A nanobody against ribosomal protein L29

A phenylalanine sits on a helix of 50S ribosomal protein L29 from Flavobacteriales, its ring flanked by a glutamate, a leucine and an isoleucine. This helical surface is the target site for our nanobody. Every structure here, and every effect on binding, is predicted by computer rather than measured.

The target sequence: MAQSLTTKKEEFDFIKGDFAAEDAQEIIRHLFTKKISFHELKSFSAQIQFGKSDQDSLDRIKILKNRMSAIEKEILIAKEQSKTVRLSSKIYIELI

The starting nanobody: EVQLVESGGGLVQAGGSLRLSCVASGITSDVDGMAWYRQPPGNERDWVATIGILFTMYADSVKGRFTVSRDNAKNTLYLQMNSLEPEDTATYYCWDLFKDIWGQGTLVTVSS

Predicted complex (target, then binder):
């Protein structure tokens, strides 16, 4: 009953660990590739159905590609230095 | 600065096969979503196939006969066309989703 007003936010670990550079790169590339694909599908669907691209999805793709590239450069540095990569990420869920 | 150049078109008998290529030239650092469109003589440009980073999609009229693929090392998009029919006759264009650029097209003629 009233609990929905006071207990809507939850937090879950998503990624947490120390990884070899190759494993960190695989995790990062997989995650960003999935997000990019989601927005590509939205943009192509809009183009096919209405003849007009979904600009929000195109903007998200640009941001995601830039972020993936930046993170992969950091992982490459770790690989060249034979260092371990620490990754940490959380998902926060709130019903609004 | 980035240009798309299609090739591989030509005359083919019904039931035959062709493979189209679309080469991206210029400076490109990323793999973009790409599509094939075609324009039959005297008609509007129709969507044929799309390749995203994790998916492909096909128009109903070409499913099972056409396959889109790409070689990222060569910045080349392909369209393998099998079991061609006279209604597949068209100028075929590639399109880059992110850059919103088109190639000049390559003509495919399918004879009966």
């Amino acid at each position: 009953m009233a609990q929905s007003l006071t207990t809507k936010k939850e937090e879950f670990d998503f990624i947490k660990g120390d990884f070899a550079a190759e494993d960190a790169q695989e995790i990062i590339r997989h995650l960003f590739t999935k997000k990019i694909s989601f927005h590509e599908l939205k943009s192509f669907s809009a183009q096919i159905q209405f003849g007009k691209s979904d600009q929000d999805s195109l903007d998200r793709i640009k941001i995601l590609k830039n972020r993936m590239s930046a993170i992969e450069k950091e992982i490459l540095i770790a690989k060249e230095q034979s260092k371990t990569v620490r990754l940490s990420s959380k998902i926060y869920i709130e019903l609004i | 600065e980035v240009q798309l150049v299609e090739s591989g078109g030509g005359l083919v008998q019904a039931g035959g096969s062709l493979r189209l290529s679309c080469v991206a030239s210029g400076i490109t650092s990323d793999v973009d979503g790409m599509a094939w469109y075609r324009q039959p003589p005297g008609n509007e440009r129709d969507w044929v196939a799309t390749i995203g980073i994790l998916f492909t999609m096909y128009a109903d009229s070409v499913k099972g006969r056409f396959t889109v693929s790409r070689d990222n090392a060569k910045n080349t998009l392909y369209l393998q066309m099998n079991s061609l029919e006279p209604e597949d006759t068209a100028t075929y264009y590639c399109w880059d989703l992110f850059k919103d650029i088109w190639g000049q097209g390559t003509l495919v003629t399918v004879s009966s």

Residues are numbered sequentially along each chain, not by an antibody scheme. Each candidate makes one or more swaps in the reference, the best design so far, which is initially the starting nanobody. Swaps always refer to the binder, whose three variable loops are CDR1, CDR2 and CDR3.

1. Q: In CDR1, Asp32 forms a salt bridge with the target's Lys65, and the backbone of Gly33 hydrogen-bonds to the target's Glu40. What does D32P+G33K do? A: It brings a large predicted loss, with no dependable docked structure. Proline removes the charge and constrains the backbone, while lysine adds length where there was no side chain. Either could be responsible.

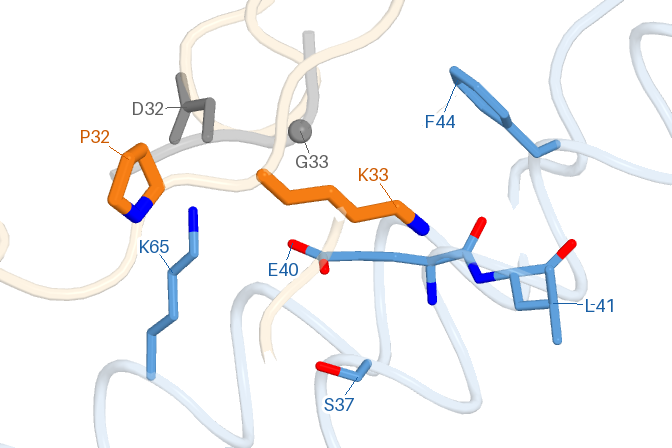
D32P+G33K near the target's Glu40, Phe44 and Lys65, with old side chains gray, new ones orange and target residues blue. Throughout, dashed lines are the polar contacts of just the one model drawn; a bond that most other predictions lack is treated as absent in the text.

2. Q: Gly52 in CDR2 grazes the target's Glu40, Leu54 rests on its Thr33, Lys34 and Ser37, and Leu97 in CDR3 lies against its Ser43, Phe44 and Leu58. How does G52R+L54Q+L97I fare? A: The modelled interaction gets much weaker, and the binder's placement becomes uncertain. Added bulk, added polarity and altered branching arrive together, so their effects cannot be separated.

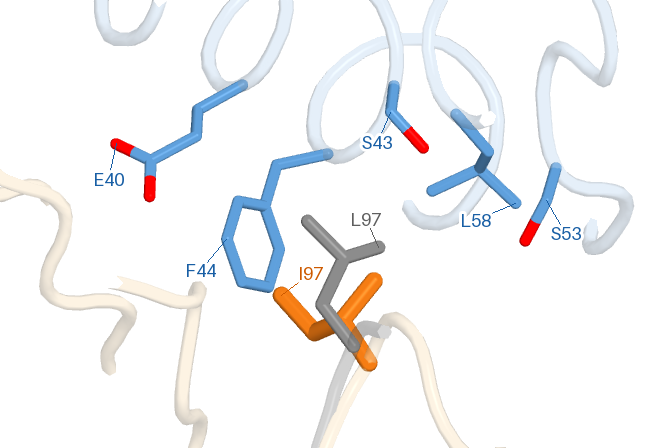
L97I placed on the reference's pose, near the target's Ser43, Phe44 and Leu58.

3. Q: Met34 in CDR1 only brushes the target's Phe44, while Met57 in CDR2 leans on its Leu41. What follows from M34W+M57V? A: Predicted binding falls sharply, leaving no reliable complex to inspect. Position 34 usually points into a nanobody's core, so tryptophan may distort the loop, though the shorter valine could also contribute.

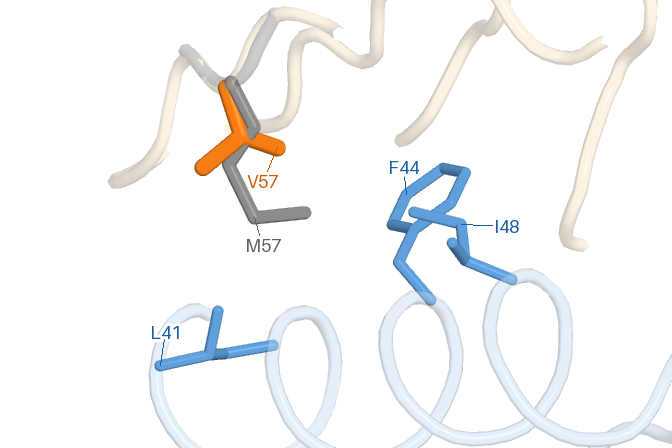
M57V placed on the reference's pose, near the target's Leu41, Phe44 and Ile48.

4. Q: The binder's Gly33 meets the target's acidic Glu40 through its backbone. What happens with G33R alone? A: The predicted loss is large, and no convincing pose emerges. Arginine could in principle pair with glutamate, but there is probably too little room for it here. Crowding may also have affected the lysine in candidate 1.

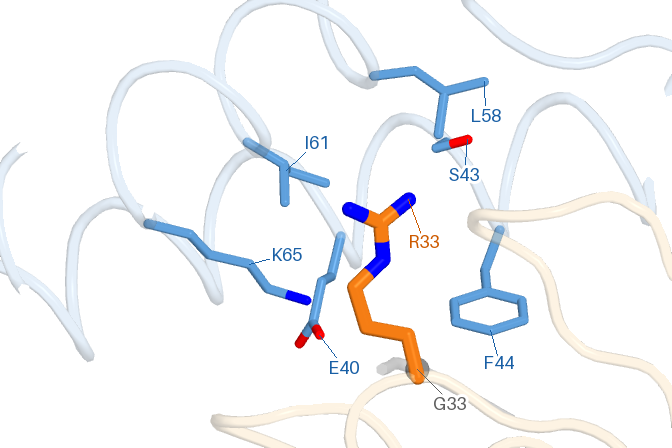
G33R placed on the reference's pose, near the target's Glu40, Phe44 and Ile61.

5. Q: What if the same Gly33, with its backbone bond to the target's Glu40, undergoes G33S? A: The modelled interaction gets stronger, and this candidate becomes the reference. Ser33 hydrogen-bonds to Glu40 and also touches the target's Phe44. In CDR2, Phe55 gains contact with the target's Ser37, while Ile53 slips off its Ile36. Serine seems small enough to fit, and its hydroxyl suits a neighbouring carboxylate.

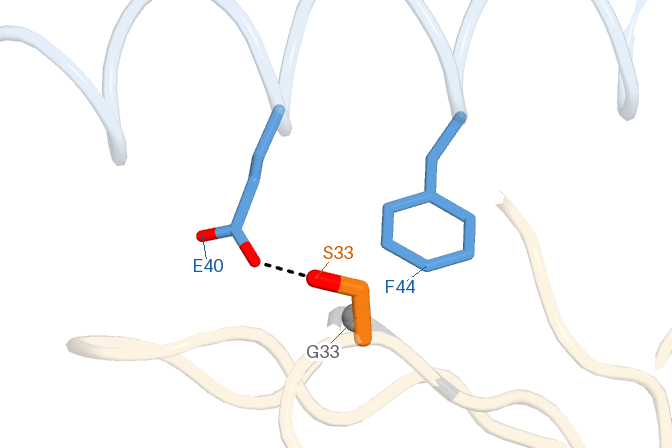
G33S beside the target's Glu40 and Phe44.

6. Q: Ser33 engages the target's Glu40 and Phe44, Leu54 covers its Thr33, Lys34 and Ser37, and Leu97 meets its Ser43, Phe44 and Leu58. Where does S33G+L54Q+L97Y lead? A: To a steep predicted loss, without a trustworthy pose. Glycine undoes the previous gain, but the starting design docks with it, so glutamine or the bulky tyrosine probably does further harm.

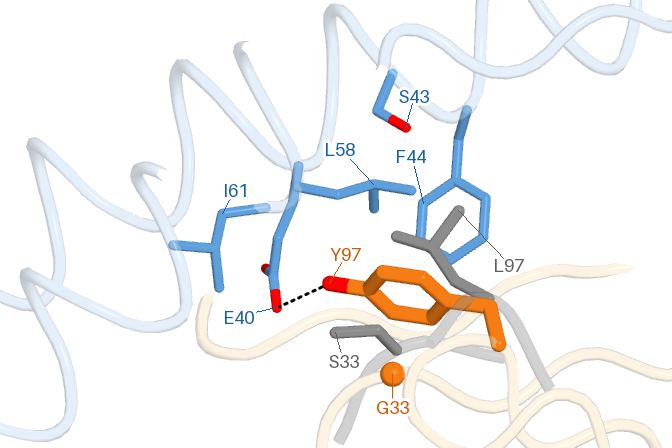
S33G and L97Y near the target's Glu40, Ser43, Phe44 and Leu58.

7. Q: Ser29 in CDR1 has no lasting contact with the target. What is the effect of S29A? A: Predicted binding is essentially unchanged, and the reference keeps serine. Alanine makes no steady contact either, which suggests that the hydroxyl matters little.

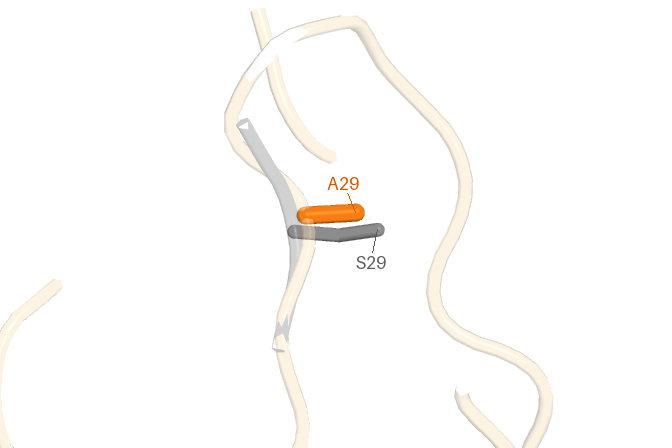
S29A, with no target residue close enough to be drawn.

8. Q: Ala35 in CDR1 lightly touches the target's Phe44, and Thr50 in CDR2 presses against the same ring. How does A35S+T50W compare? A: The modelled interaction gets weaker. Ser35 still only grazes the ring, whereas Trp50 spreads across the target's Glu40, Leu41 and Phe44, and the binder's Trp47 and Met57 also reach Phe44. However, Ser33 loses its contact with that ring, and Phe55 leaves the target's Ser37 and Glu40. Tryptophan may be displacing useful neighbours, although neither swap is tested alone.

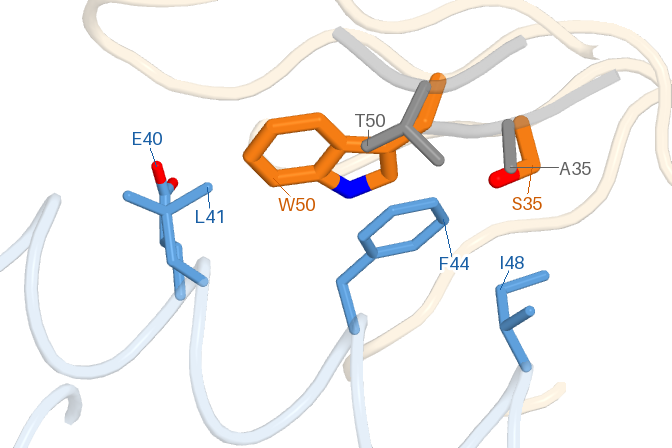
A35S+T50W near the target's Glu40, Leu41, Phe44 and Ile48.

9. Q: Ser33 sits against the target's Glu40 and Phe44, and Phe55 lies over its Ser37, Glu40, Leu41 and Phe44. What comes of S33W+F55K? A: A large predicted loss, with the docking left unresolved. Tryptophan fits the suspicion that position 33 is cramped, but replacing the Phe55 ring with a charge beside Leu41 could be costly too.

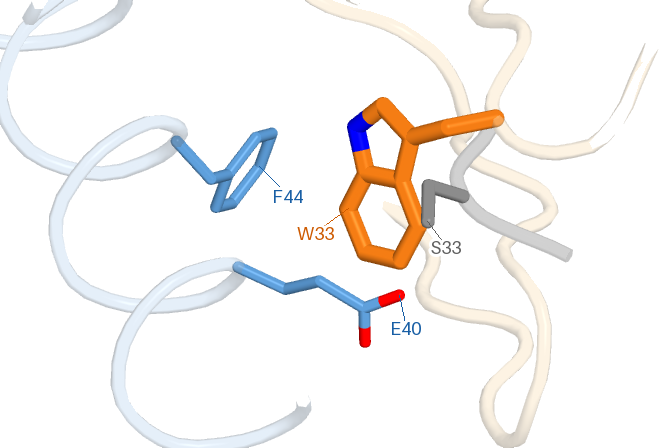
S33W beside the target's Glu40 and Phe44.

10. Q: Ser29 stands clear of the target, Met57 touches its Leu41, and Phe98 in CDR3 rests on its Leu58, Ile61 and Lys62. What does S29A+M57L+F98L bring? A: A predicted gain, and the new reference carries all three swaps. Ala29 stays clear, Leu57 only skims Leu41, and Leu98 holds Ile61 and Lys62, while the binder's Ile53 regains the target's Ile36. Since S29A was neutral alone, one or both leucines probably help, perhaps by letting the loops settle. The contacts themselves offer no clear explanation.

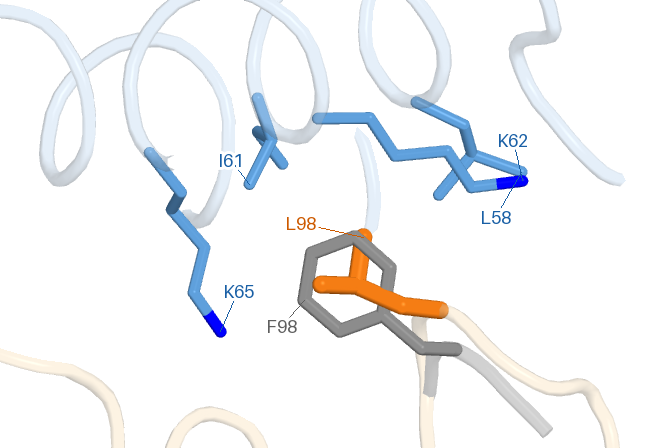
F98L near the target's Leu58, Ile61, Lys62 and Lys65.

11. Q: Thr28 in CDR1 makes no steady contact with the target. How does the design respond to T28G? A: The modelled interaction holds level, so threonine stays. Glycine is also out of contact, and any added flexibility appears to matter little.

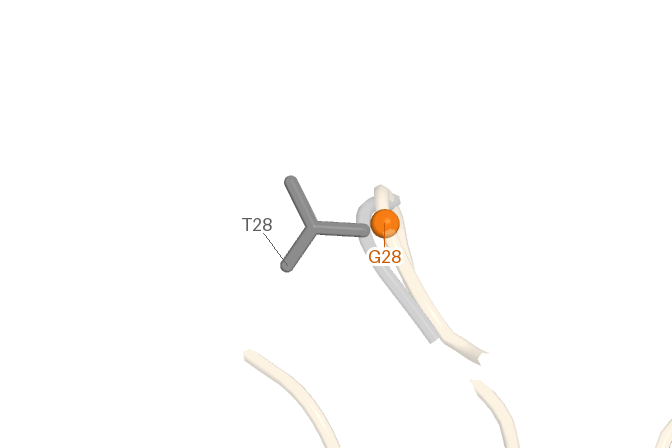
T28G, with no target residue within drawing range.

12. Q: Ile53 in CDR2 packs against the target's Thr33, Ile36, Ser37 and Glu40, and its backbone hydrogen-bonds to Glu40. What does I53V change? A: Predicted binding hardly moves, and the reference stands. Valine loses Thr33 but preserves the other contacts, including the backbone bond. The full reach of isoleucine seems dispensable.

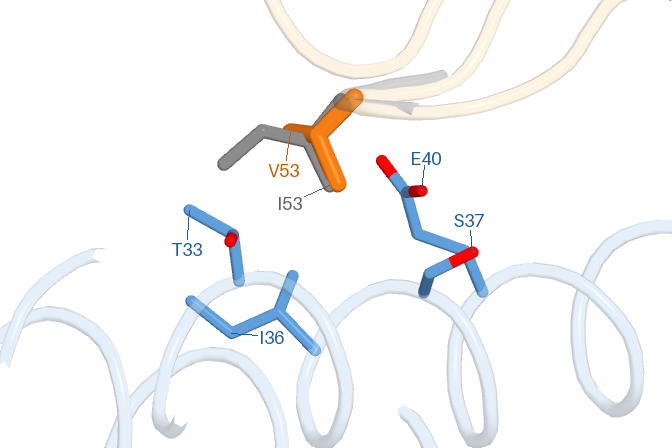
I53V beside the target's Thr33, Ile36, Ser37 and Glu40.

13. Q: Leu54 lies on the target's Thr33, Lys34 and Ser37, and Leu97 on its Ser43, Phe44 and Leu58. What is the result of L54H+L97E? A: The modelled interaction weakens greatly, and no credible pose remains. Glutamate would put a negative charge against nonpolar side chains and near the target's Glu40. That is a plausible cause, but histidine may share the blame.

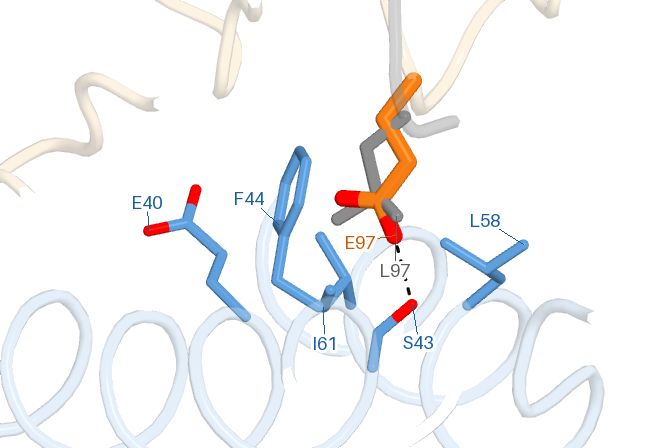
L97E near the target's Glu40, Ser43, Phe44 and Leu58.

14. Q: In the current reference, Asp30 in CDR1 forms a salt bridge with the target's Lys65. What about D30E? A: There is no appreciable predicted change, and aspartate is retained. Glutamate makes the same bridge, probably because the flexible lysine can accommodate either length.

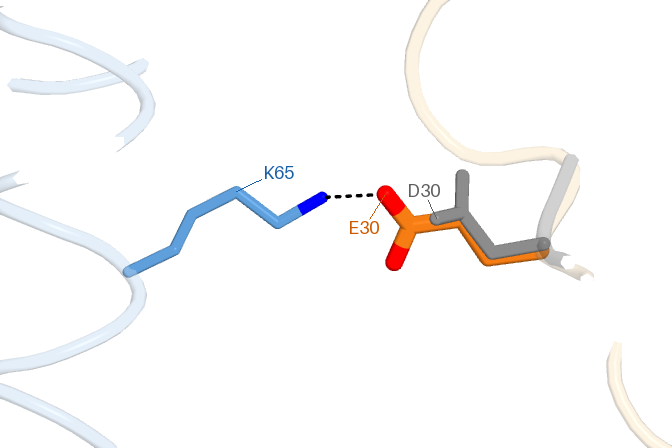
D30E beside the target's Lys65.

15. Q: Ile53 contacts the target's Thr33, Ile36, Ser37 and Glu40, while Leu54 lies against its Thr33, Lys34 and Ser37. How does I53A+L54D turn out? A: The modelled interaction gets stronger, and both swaps enter the reference. Ala53 keeps just the Ile36 contact and the backbone bond to Glu40. Asp54 still touches Thr33, but now forms a salt bridge with Lys34 and a hydrogen bond to Ser37. A carboxylate plausibly suits this polar patch better than leucine, and alanine may give it room, though neither swap is isolated.

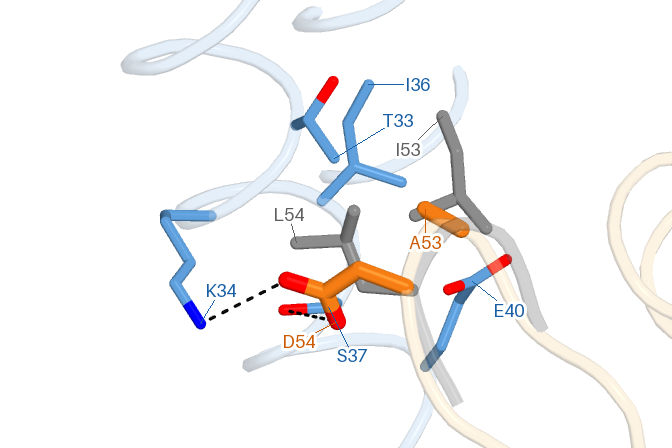
I53A+L54D beside the target's Thr33, Lys34, Ile36, Ser37 and Glu40.

16. Q: Thr50, Trp95 and Leu97 all press on the target's Phe44, with Trp95 in CDR3 also reaching its Gln47, and Leu97 its Ser43 and Leu58. What does T50S+W95R+L97F do? A: Predicted binding drops heavily, and the complex cannot be placed with confidence. Three partners of the ring change size or charge at once, which probably spoils the fit around it.

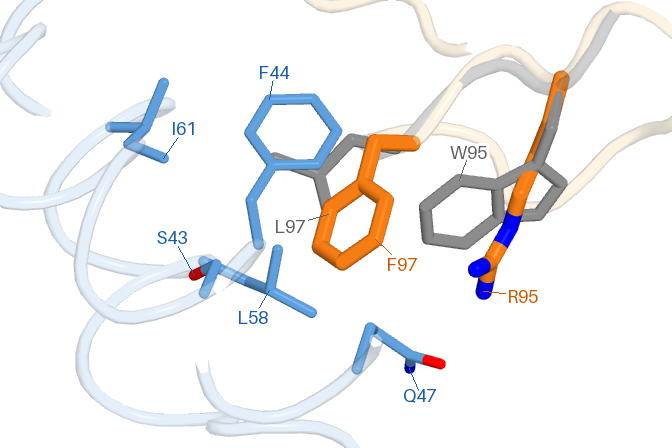
W95R and L97F placed on the reference's pose, near the target's Phe44, Gln47 and Leu58.

17. Q: Leu97 sits among the target's Ser43, Phe44 and Leu58. What happens with L97K by itself? A: This single swap gives a large predicted loss and no reliable pose. The largely nonpolar spot seems poorly suited to a charge. Isoleucine, tyrosine, glutamate and phenylalanine here also accompanied large predicted losses, which hints that leucine's shape matters too, but each came with other swaps.

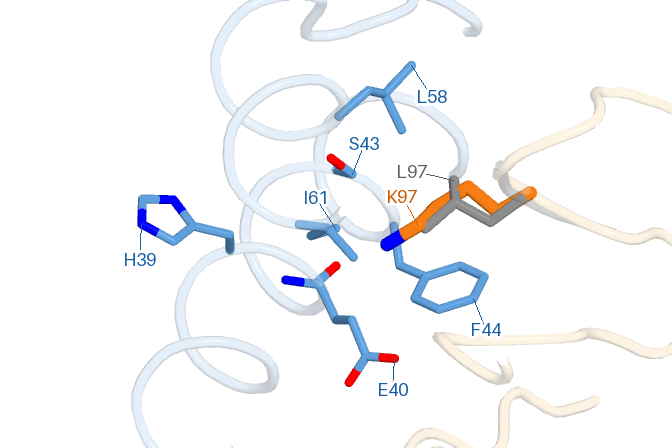
L97K placed on the reference's pose, near the target's Glu40, Ser43, Phe44 and Leu58.

18. Q: Thr50 touches the target's Phe44, Ala53 meets its Ile36 and bonds to Glu40, and Trp95 covers its Phe44 and Gln47. How does T50M+A53F+W95S fare? A: The modelled interaction gets weaker. Met50 stays on Phe44, and Phe53 keeps the backbone bond while packing against the target's Thr33, Ile36, Glu40 and Lys65. The binder's Trp47 and Leu57 gain Phe44, and its Asp30 bridges to Lys65. But Ser95 makes no steady contact, Ser33 stops packing on Glu40 and Phe44, and Leu97 leaves Ser43. Losing the tryptophan ring may outweigh the additions, although the three effects cannot be disentangled.

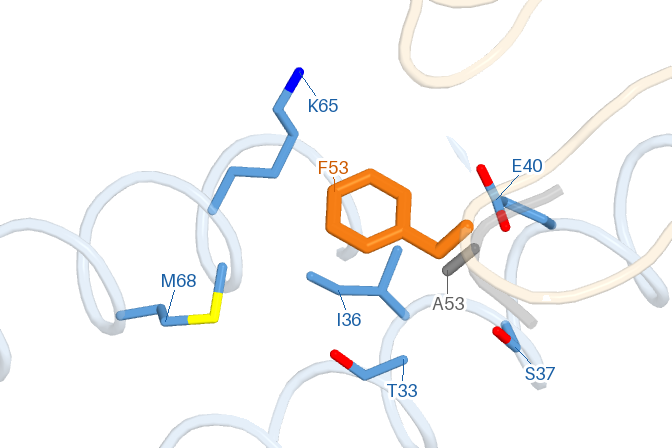
A53F near the target's Thr33, Ile36, Glu40 and Lys65.

The best design overall is candidate 15, which carries S29A+G33S+I53A+L54D+M57L+F98L. Its interface is modelled with confidence, and its predicted binding is far stronger than that of the starting nanobody.

Its sequence: EVQLVESGGGLVQAGGSLRLSCVASGITADVDSMAWYRQPPGNERDWVATIGADFTLYADSVKGRFTVSRDNAKNTLYLQMNSLEPEDTATYYCWDLLKDIWGQGTLVTVSS

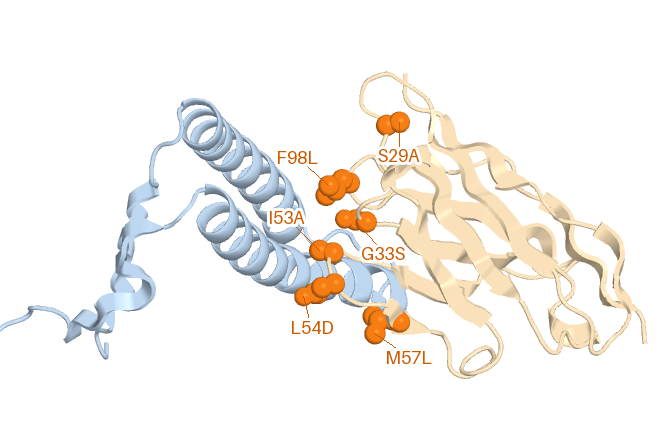
The whole final complex, with the target pale blue, the binder pale orange and side chains that differ from the start shown as orange spheres.

The predictions favor a close-fitting, mostly nonpolar surround for the target's Phe44, supplied by the binder's Thr50, Trp95 and Leu97. Beside these, framework Trp47 covers the target's Ile48, Phe55 covers its Leu41, and Leu98 rests on its Leu58, Ile61 and Lys62.

Around that centre, they favor short polar side chains matched to their partners. The binder's Ser33 and the backbone at position 53 bond to the target's Glu40, its Asp54 pairs with the target's Lys34 and Ser37, and its Asp32 pairs with the target's Lys65. Position 53 can be small, and positions 28 to 30 tolerate the modest swaps tried.

The clearest things to avoid, on these predictions, are a long side chain at binder position 33 and a charge at 97, as arginine and lysine show singly. Enlarging position 50 or removing Trp95 also looks unfavorable, though that evidence comes only from combined swaps.